# Designing a minibinder against a Stackebrandtia DUF402 protein

Target, a DUF402 domain-containing protein from Stackebrandtia (possibly one domain of it): MQEPGPSSIHPPHHETWDGDTGTMRNREGTVRRLDACEVTHFGLYGRRMFHRAASRAIGQQVWLLPKLGLRVISWIPRPGVTDIEDYYIDIASITTDGSRFHMTDHYLDIRVWTGERATVVDQDEYVAAIRAGYLDQGTAEQALHDVFHATDGLARHGYDLSGWLMRDHNIRLTWEPR

Starting binder, 63 residues: MKKKFSLAIQTAIDLLKALPGLSPDQLKEIEDEARKVGDEDALKKLKRTFLKALKEEQKKKKK

Computed backbone of the complex, before any changes:
């Protein structure tokens, strides 16, 4: 075990989203019920309110997209909040047996302001995790491919996430009203 | 004078900045070279540079 970094970077976080029971298990192992859940041929939709209100969001709507290696979050903002990104995207490995989805986070994330810009964050954690041995070479290269695929698609479509997914992947993301 | 980097190129540069083995002078040279070519070529070079440096960091760690 090499010294630099391993004690300062956590192992990959895991979640399970279950379309049969309408639940998700978070990274701490706590099971939460979903207010809405739908499984499609391309992924899983889930909606939940947070147990404890966060400073800027009171809940989330999520699409898990296994083929693209993306979890897309649309925040349900706290009333009055106006300075939150429209989407937060995790780069992840997502596997499924049809109705149950298992997600392993790969540290890289994208924040999206629709029609305006996007930023990639946590590059330092991604590098630290590779150096700590938490991402093998193949997994790290897939995560790199997935983040560049998403940033290229977003940029080519003017940072319209739904437009990119529909035109390039024939994926229609639907969201419930807030 | 200097053009703004696209999202993809800035992402690749930020990944290089996260590596411990590149000096500020090396990073400046990488950025200057990226400005001299088109975005597609710059991105290819930056990705290759990052992957090479990452493999070198992993080799040091295994010794």
């Amino acid at each position: 075990m090499q010294e630099p970094g391993p004690s300062s970077i956590h192992p990959p976080h895991h979640e399970t989203w279950d379309g049969d029971t309408g639940t998700m298990r978070n990274r701490e192992g706590t099971v939460r019920r979903l207010d809405a859940c739908e499984v499609t041929h391309f992924g899983l939709y889930g909606r939940r309110m947070f147990h404890r209100a966060a400073s800027r969001a009171i809940g989330q709507q999520v699409w898990l997209l296994p083929k693209l290696g993306l979890r897309v979050i649309s925040w349900i903002p706290r009333p009055g909040v106006t300075d939150i990104e429209d989407y937060y995207i995790d780069i992840a490995s997502i596997t499924t047996d049809g109705s149950r989805f298992h997600m392993t986070d790969h540290y890289l994330d994208i924040r999206v302001w629709t029609g305006e810009r996007a930023t990639v964050v946590d590059q330092d954690e991604y590098v630290a995790a590779i150096r700590a041995g938490y991402l093998d070479q193949g997994t790290a290269e897939q995560a790199l491919h997935d983040v560049f695929h998403a940033t290229d698609g977003l940029a080519r479509h003017g940072y319209d996430l739904s437009g990119w997914l529909m035109r390039d992947h024939n994926i229609r993301l639907t969201w419930e009203p807030r | 004078m200097k053009k703004k980097f696209s999202l993809a190129i800035q992402t690749a540069i930020d990944l290089l900045k996260a590596l411990p083995g590149l000096s500020p002078d090396q990073l400046k040279e990488i950025e200057d070279e990226a400005r001299k070519v088109g975005d597609e070529d710059a991105l290819k070079k930056l990705k290759r540079t990052f992957l090479k440096a990452l493999k070198e960091e992993q080799k040091k760690k295994k010794k």

The site is mostly helical, with a strand running through target residues 118–120. The binder's first and third helices meet a hydrophobic surface that includes target Tyr126, Val127, Ile130, Leu144 and Phe148, alongside polar residues such as Gln123, Asp124 and Arg131. Every structure and outcome here is a prediction, with no measured affinity behind it.

Each round makes substitutions in the parent sequence, the best binder so far, and is compared with it.

## The two helices and the hydrophobic surface

What happens with Ala8→Lys, Phe50→Pro and Lys62→Arg together? The variant is far inferior by the score and has no reliably predicted pose. In the parent, Ala8 touches target Phe148, Phe50 rests on target Tyr126, Val127 and Leu144, and Lys62 has no steady partner. Proline removes an aromatic ring and tends to break helices, making it a plausible but unisolated cause.

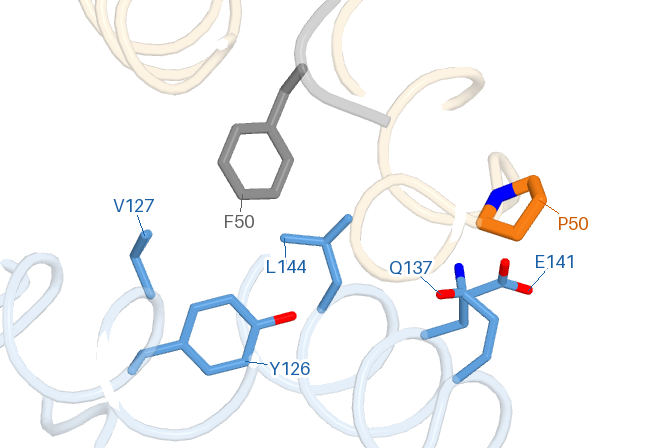
Phe50→Pro overlaid on the parent's pose near target Tyr126, Val127 and Leu144, with the old side chain gray, the new one orange and target residues blue. Here and below, any dashes link polar atoms that lie close in one sampled model; the text follows the consensus of the predictions, so the two can differ.

How does the combination Leu7→Ile, Leu54→Ile and Lys61→Arg fare? By the score it is far inferior, and its placement is uncertain. The parent's Leu7 meets target Ala118 and Thr151, Leu54 meets target Ile130, and Lys61 lies against target Arg131, hydrogen-bonding to its backbone. Each substitution keeps its chemical class, and these contacts do not reveal which is responsible.

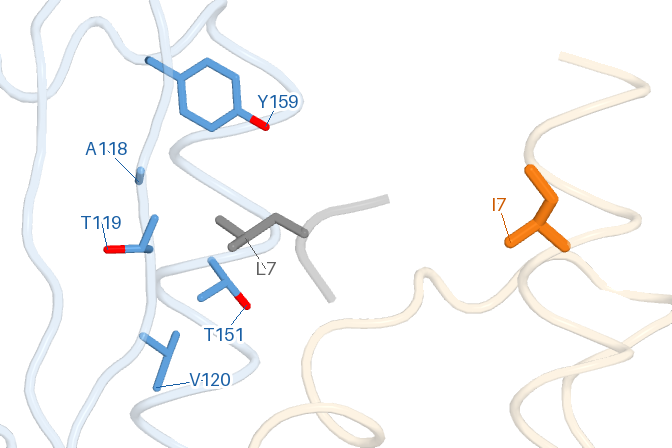
Leu7→Ile overlaid on the parent's pose near target Ala118, Val120 and Thr151.

What follows from Leu15→Pro with Lys62→Tyr? The result is far inferior by the score, with no dependable pose. Leu15 ordinarily fits against target Gln123, Tyr126 and Phe148, whereas Lys62 makes no lasting contact. Proline cannot donate a backbone hydrogen bond, so distortion of the first helix is the likelier explanation.

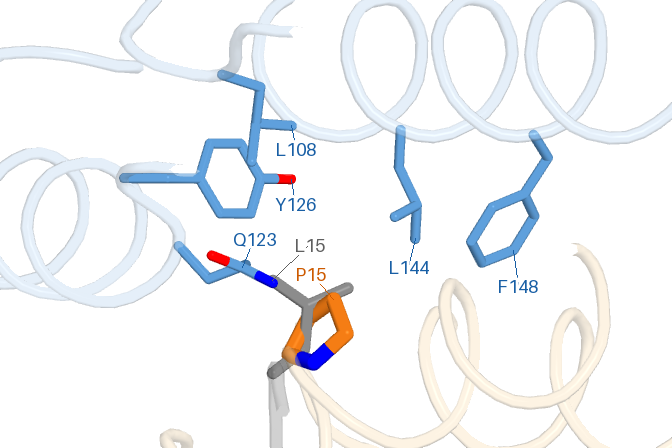
Leu15→Pro near target Gln123, Tyr126 and Phe148.

What do Thr11→Glu, Ala18→Ile and Phe50→Leu do? They give a far inferior design by the score. Glu11 keeps target Val120 and Phe148 and adds a hydrogen bond to Gln123. Ile18 retains target Val127 but trades Asp124 for Gln123, while Leu50 leaves target Tyr126 and Val127, keeping Leu144 and reaching Phe148.

Binder Ala8 and Leu19 gain contacts, but Asp14, Leu15 and Pro20 lose target Gln123, Tyr126 and Arg131, respectively. Uncovering Tyr126 or placing a charge among hydrophobic residues may outweigh the new hydrogen bond.

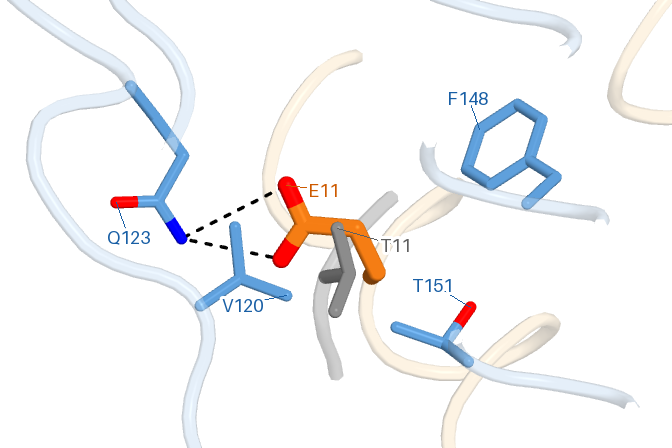
Thr11→Glu near target Val120, Gln123 and Phe148.

## Around target Val127, Ile130 and Arg131

Where does Ala18→Glu with Leu54→Ile stand? This pair is superior by the score, and both substitutions enter the parent sequence. Glu18 keeps alanine's contacts with target Asp124 and Val127 and extends to Gln123. Ile54 still meets target Ile130, while Lys61 stops resting against target Arg131.

Glutamate's longer side chain may suit this partly polar edge, though neither substitution is tested alone. Since Ile54 also appears in the second round, it is evidently not always harmful.

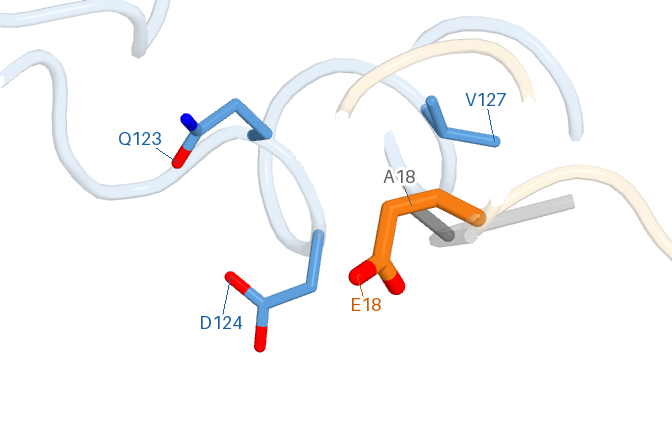
Ala18→Glu near target Gln123, Asp124 and Val127.

What is the effect of Lys61→Gln alone? The variant is about level by the score, so lysine stays. A contact with target Ala132 gives way to a hydrogen bond to the backbone of target Arg131. Near the binder's end, water probably competes for such a bond, limiting its value.

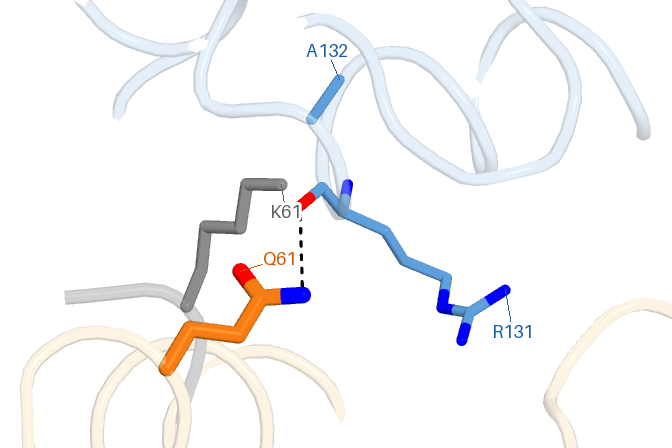
Lys61→Gln near target Arg131 and Ala132.

## Target Phe148, Gln137 and the strand

How do Ala8→Tyr and Ala12→Phe compare with the parent sequence? Together they are far inferior by the score. Ala8 only grazes target Phe148, Thr151 and Asp152, whereas Tyr8 presses on Phe148 and Asp152. Phe12 adds target Leu144 to alanine's contact with Phe148, but binder Lys47 loses Phe148. The rings may crowd a place where small residues let the helix lie close.

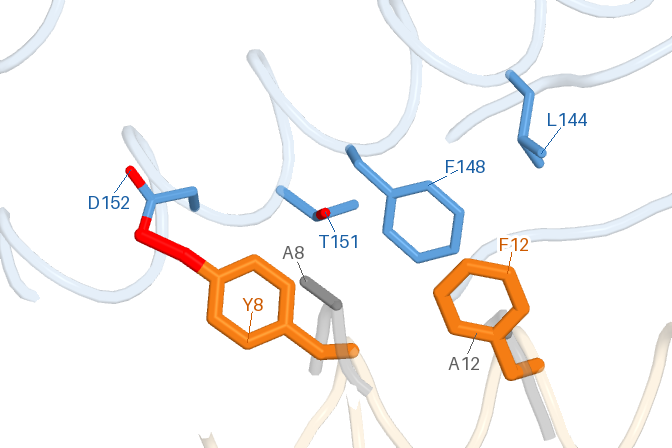
Ala8→Tyr and Ala12→Phe near target Leu144, Phe148, Thr151 and Asp152.

What does Lys55→Gly change? By the score, very little, and the parent is kept. Lysine leans on target Gln137, which glycine hardly reaches, and binder Lys61 regains target Arg131. Since an entire side chain can go, its contact seems to contribute little.

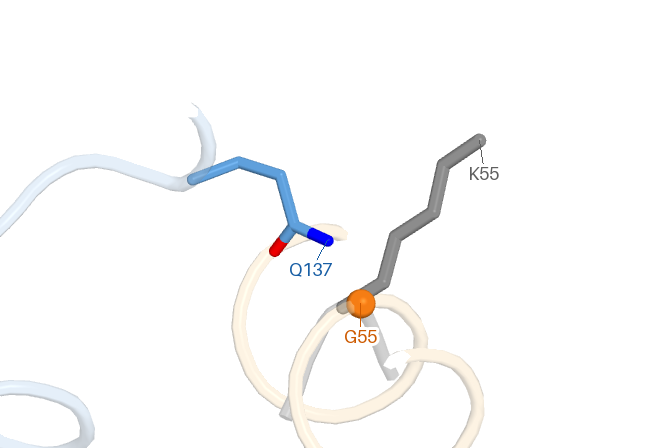
Lys55→Gly near target Gln137.

What comes of Leu7→Phe? The variant is superior by the score and becomes the parent sequence. Phenylalanine retains target Ala118 and Thr151 and adds Thr119, Val120 and Tyr159. Nearby, binder Ala8 settles against target Asp152, and Thr11 reaches target Val147.

This substitution is made alone, so the gain belongs to it. The broad ring probably fills space between the target's strand and helix that leucine leaves open and that isoleucine would also be too small to span.

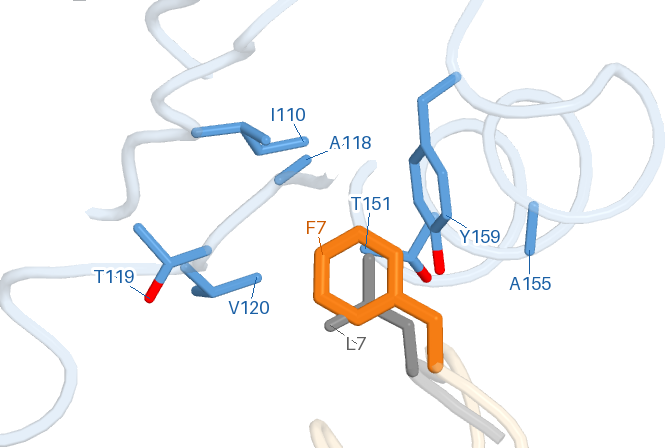
Leu7→Phe near target Ala118, Thr119, Val120, Thr151 and Tyr159.

## The binder's loop and third helix

How does Leu19→Ile perform? It is roughly equal to the parent by the score and is not adopted. Leucine, in the loop after the first helix, merely brushes target Val127, and isoleucine has no steady partner. So faint a contact apparently costs little to lose.

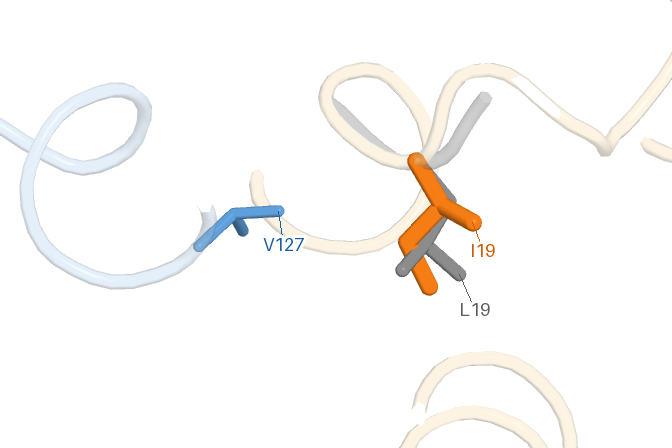
Leu19→Ile near target Val127.

What results from Gln58→Ile? The score is essentially unchanged, and glutamine remains. In this parent, Gln58 just skims target Gln137, whereas isoleucine lies against both Gln137 and Ile130. A hydrophobic side chain is a reasonable neighbor for Ile130, yet the added contact brings no clear predicted benefit.

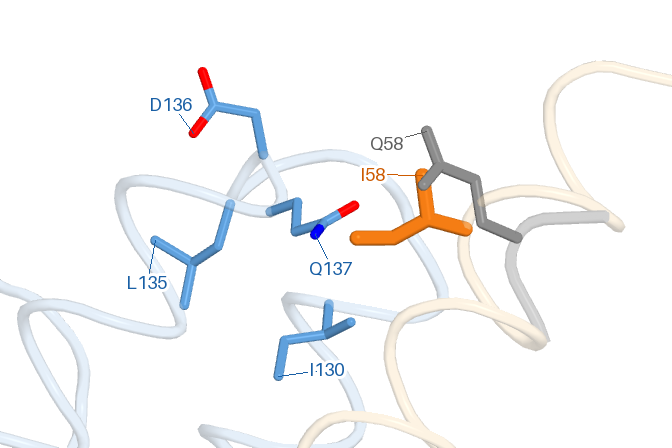
Gln58→Ile near target Ile130 and Gln137.

And what of Lys47→Tyr, Lys55→Ser and Gln58→Ser? This set proves far inferior by the score. Tyr47 keeps target Phe148 and adds Leu144, but binder Thr11 loses target Val147. Ser55 loosens its contact with target Gln137, and Ser58 only brushes Gln137 and Ile130.

Position 55 tolerates glycine, so its shortening alone is an unlikely cause. Crowding by tyrosine is possible, as is a helix weakened by the serines.

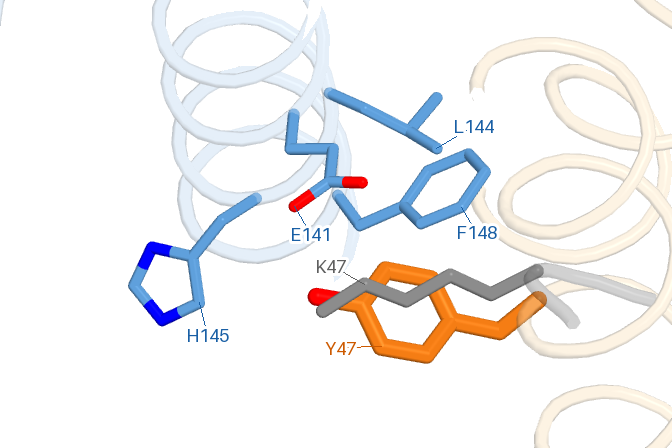
Lys47→Tyr near target Leu144 and Phe148.

## The polar margins

What difference does Glu18→Gln make? The two designs are comparable by the score, and Glu18 is retained. Glutamine touches the same target residues, Gln123, Asp124 and Val127, while binder Glu57 comes to rest against target Arg131. The negative charge therefore seems unnecessary, and any benefit at position 18 more likely comes from a long, polar side chain.

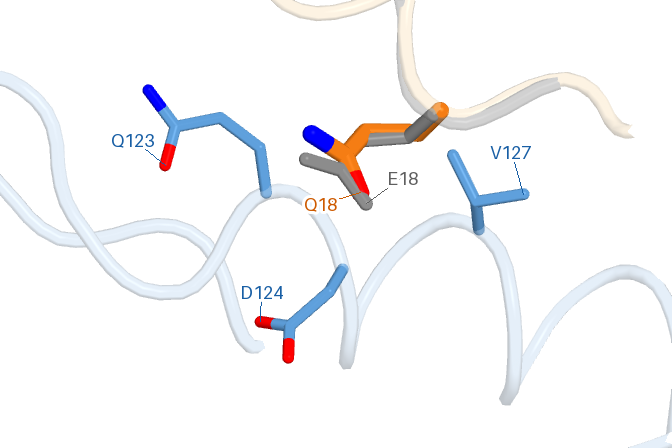
Glu18→Gln near target Gln123, Asp124 and Val127.

How do Leu22→Val, Asp41→Glu and Lys61→Gln turn out? They leave the score about where it is, and none is kept. Positions 22 and 41 have no steady target contact before or after. Gln61 touches target Arg131, where this parent's lysine has no regular partner, but that peripheral contact appears to matter little.

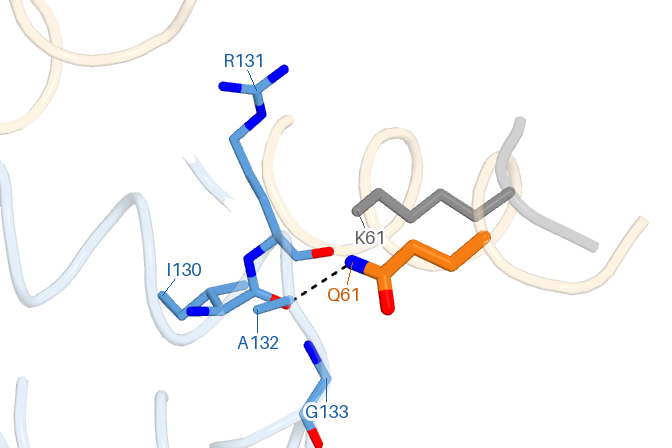
Lys61→Gln near target Ile130, Arg131 and Ala132.

## Target Tyr126 and Leu144

What happens when Ile9→Val, Leu15→Ile and Leu51→Phe are combined? The design is superior by the score, and all three are carried forward. Position 9 stays clear of the target. Ile15 keeps target Gln123 and Tyr126 but exchanges Phe148 for Leu108. Phe51 adds target Gln137 and Ala140 to leucine's contacts with Glu141 and Leu144.

The neighbors rearrange: binder Lys47 shifts from target Phe148 to Leu144, Phe50 leaves Leu144, Lys55 leaves Gln137, and Glu57 settles against Arg131. Wider coverage by Phe51 or a better fit by Ile15 could explain the gain, but their shares cannot be separated.

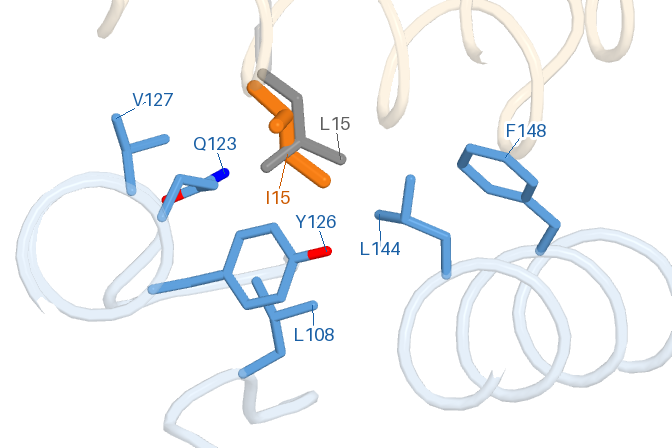
Leu15→Ile near target Leu108, Gln123, Tyr126 and Phe148.

## The charges beside target Arg131

What do Glu57→Ser and Lys61→Gln yield? The variant is on a par with the parent by the score and does not replace it. Glu57's salt bridge and packing with target Arg131 become a hydrogen bond from serine. Gln61 removes a positive charge near that arginine and scarcely touches it, while binder Gln58 hydrogen-bonds to the backbone of target Ile130. These changes may offset each other, or each may be small.

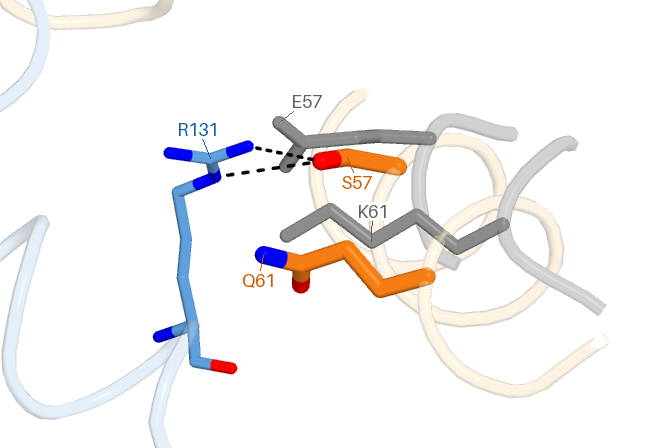
Glu57→Ser and Lys61→Gln near target Arg131.

How does Lys61→Gln fare by itself in this parent? It is about even by the score, so Lys61 remains. Lysine sits near the like charge of target Arg131, whereas glutamine makes no steady contact. Relieving that repulsion gives no clear gain, which suggests that exchanging the salt bridge in the previous round also costs little.

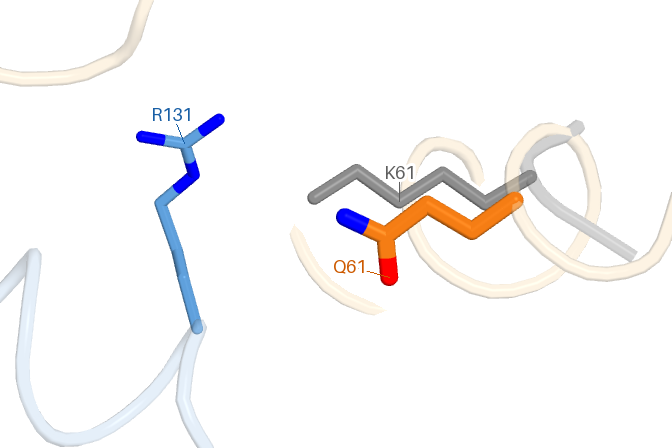
Lys61→Gln near target Arg131.

## What this target wants from a binder

The best design carries Leu7→Phe, Ile9→Val, Leu15→Ile, Ala18→Glu, Leu51→Phe and Leu54→Ile. It is far superior to the start by the score, and its interface is predicted with confidence.

Final binder: MKKKFSFAVQTAIDILKELPGLSPDQLKEIEDEARKVGDEDALKKLKRTFFKAIKEEQKKKKK

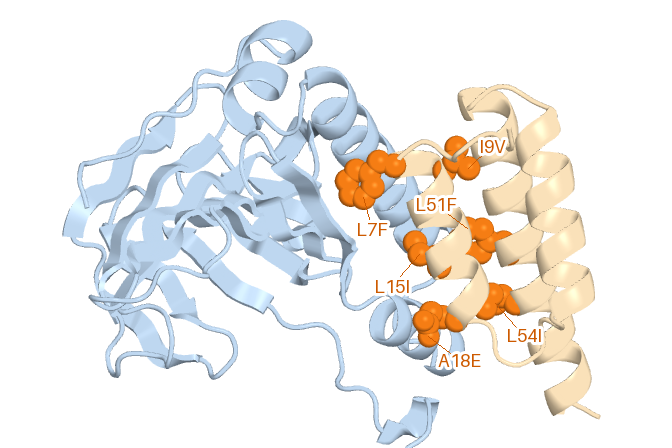
The final complex, with the target pale blue, the binder pale orange and side chains that differ from the start shown as orange spheres.

On the binder's first helix, the predictions most clearly favor an aromatic ring at position 7, between target Val120, Thr151 and Tyr159. They also favor small residues at 8 and 12, threonine at 11 against target Val120, Val147 and Phe148, and an aliphatic side chain at 15 against target Tyr126. Glutamate and glutamine serve about equally at 18.

On the third helix, the favored design places Phe50 over target Tyr126, Val127 and Ile130, Phe51 by target Ala140 and Leu144, and Ile54 against target Ile130. Leu43 covers target Phe148. Evidence for these choices is less direct, coming from combined substitutions or retained contacts. Binder positions 19, 55, 57, 58 and 61 each tolerate some change without a clear predicted gain.

The predictions argue against proline within either contacting helix and, with the same caution about combined substitutions, against a smaller residue at 50, a charge at 11, or added rings at 8, 12 and 47 around target Phe148. Filling available hydrophobic space appears more valuable than adding polar contacts at the rim.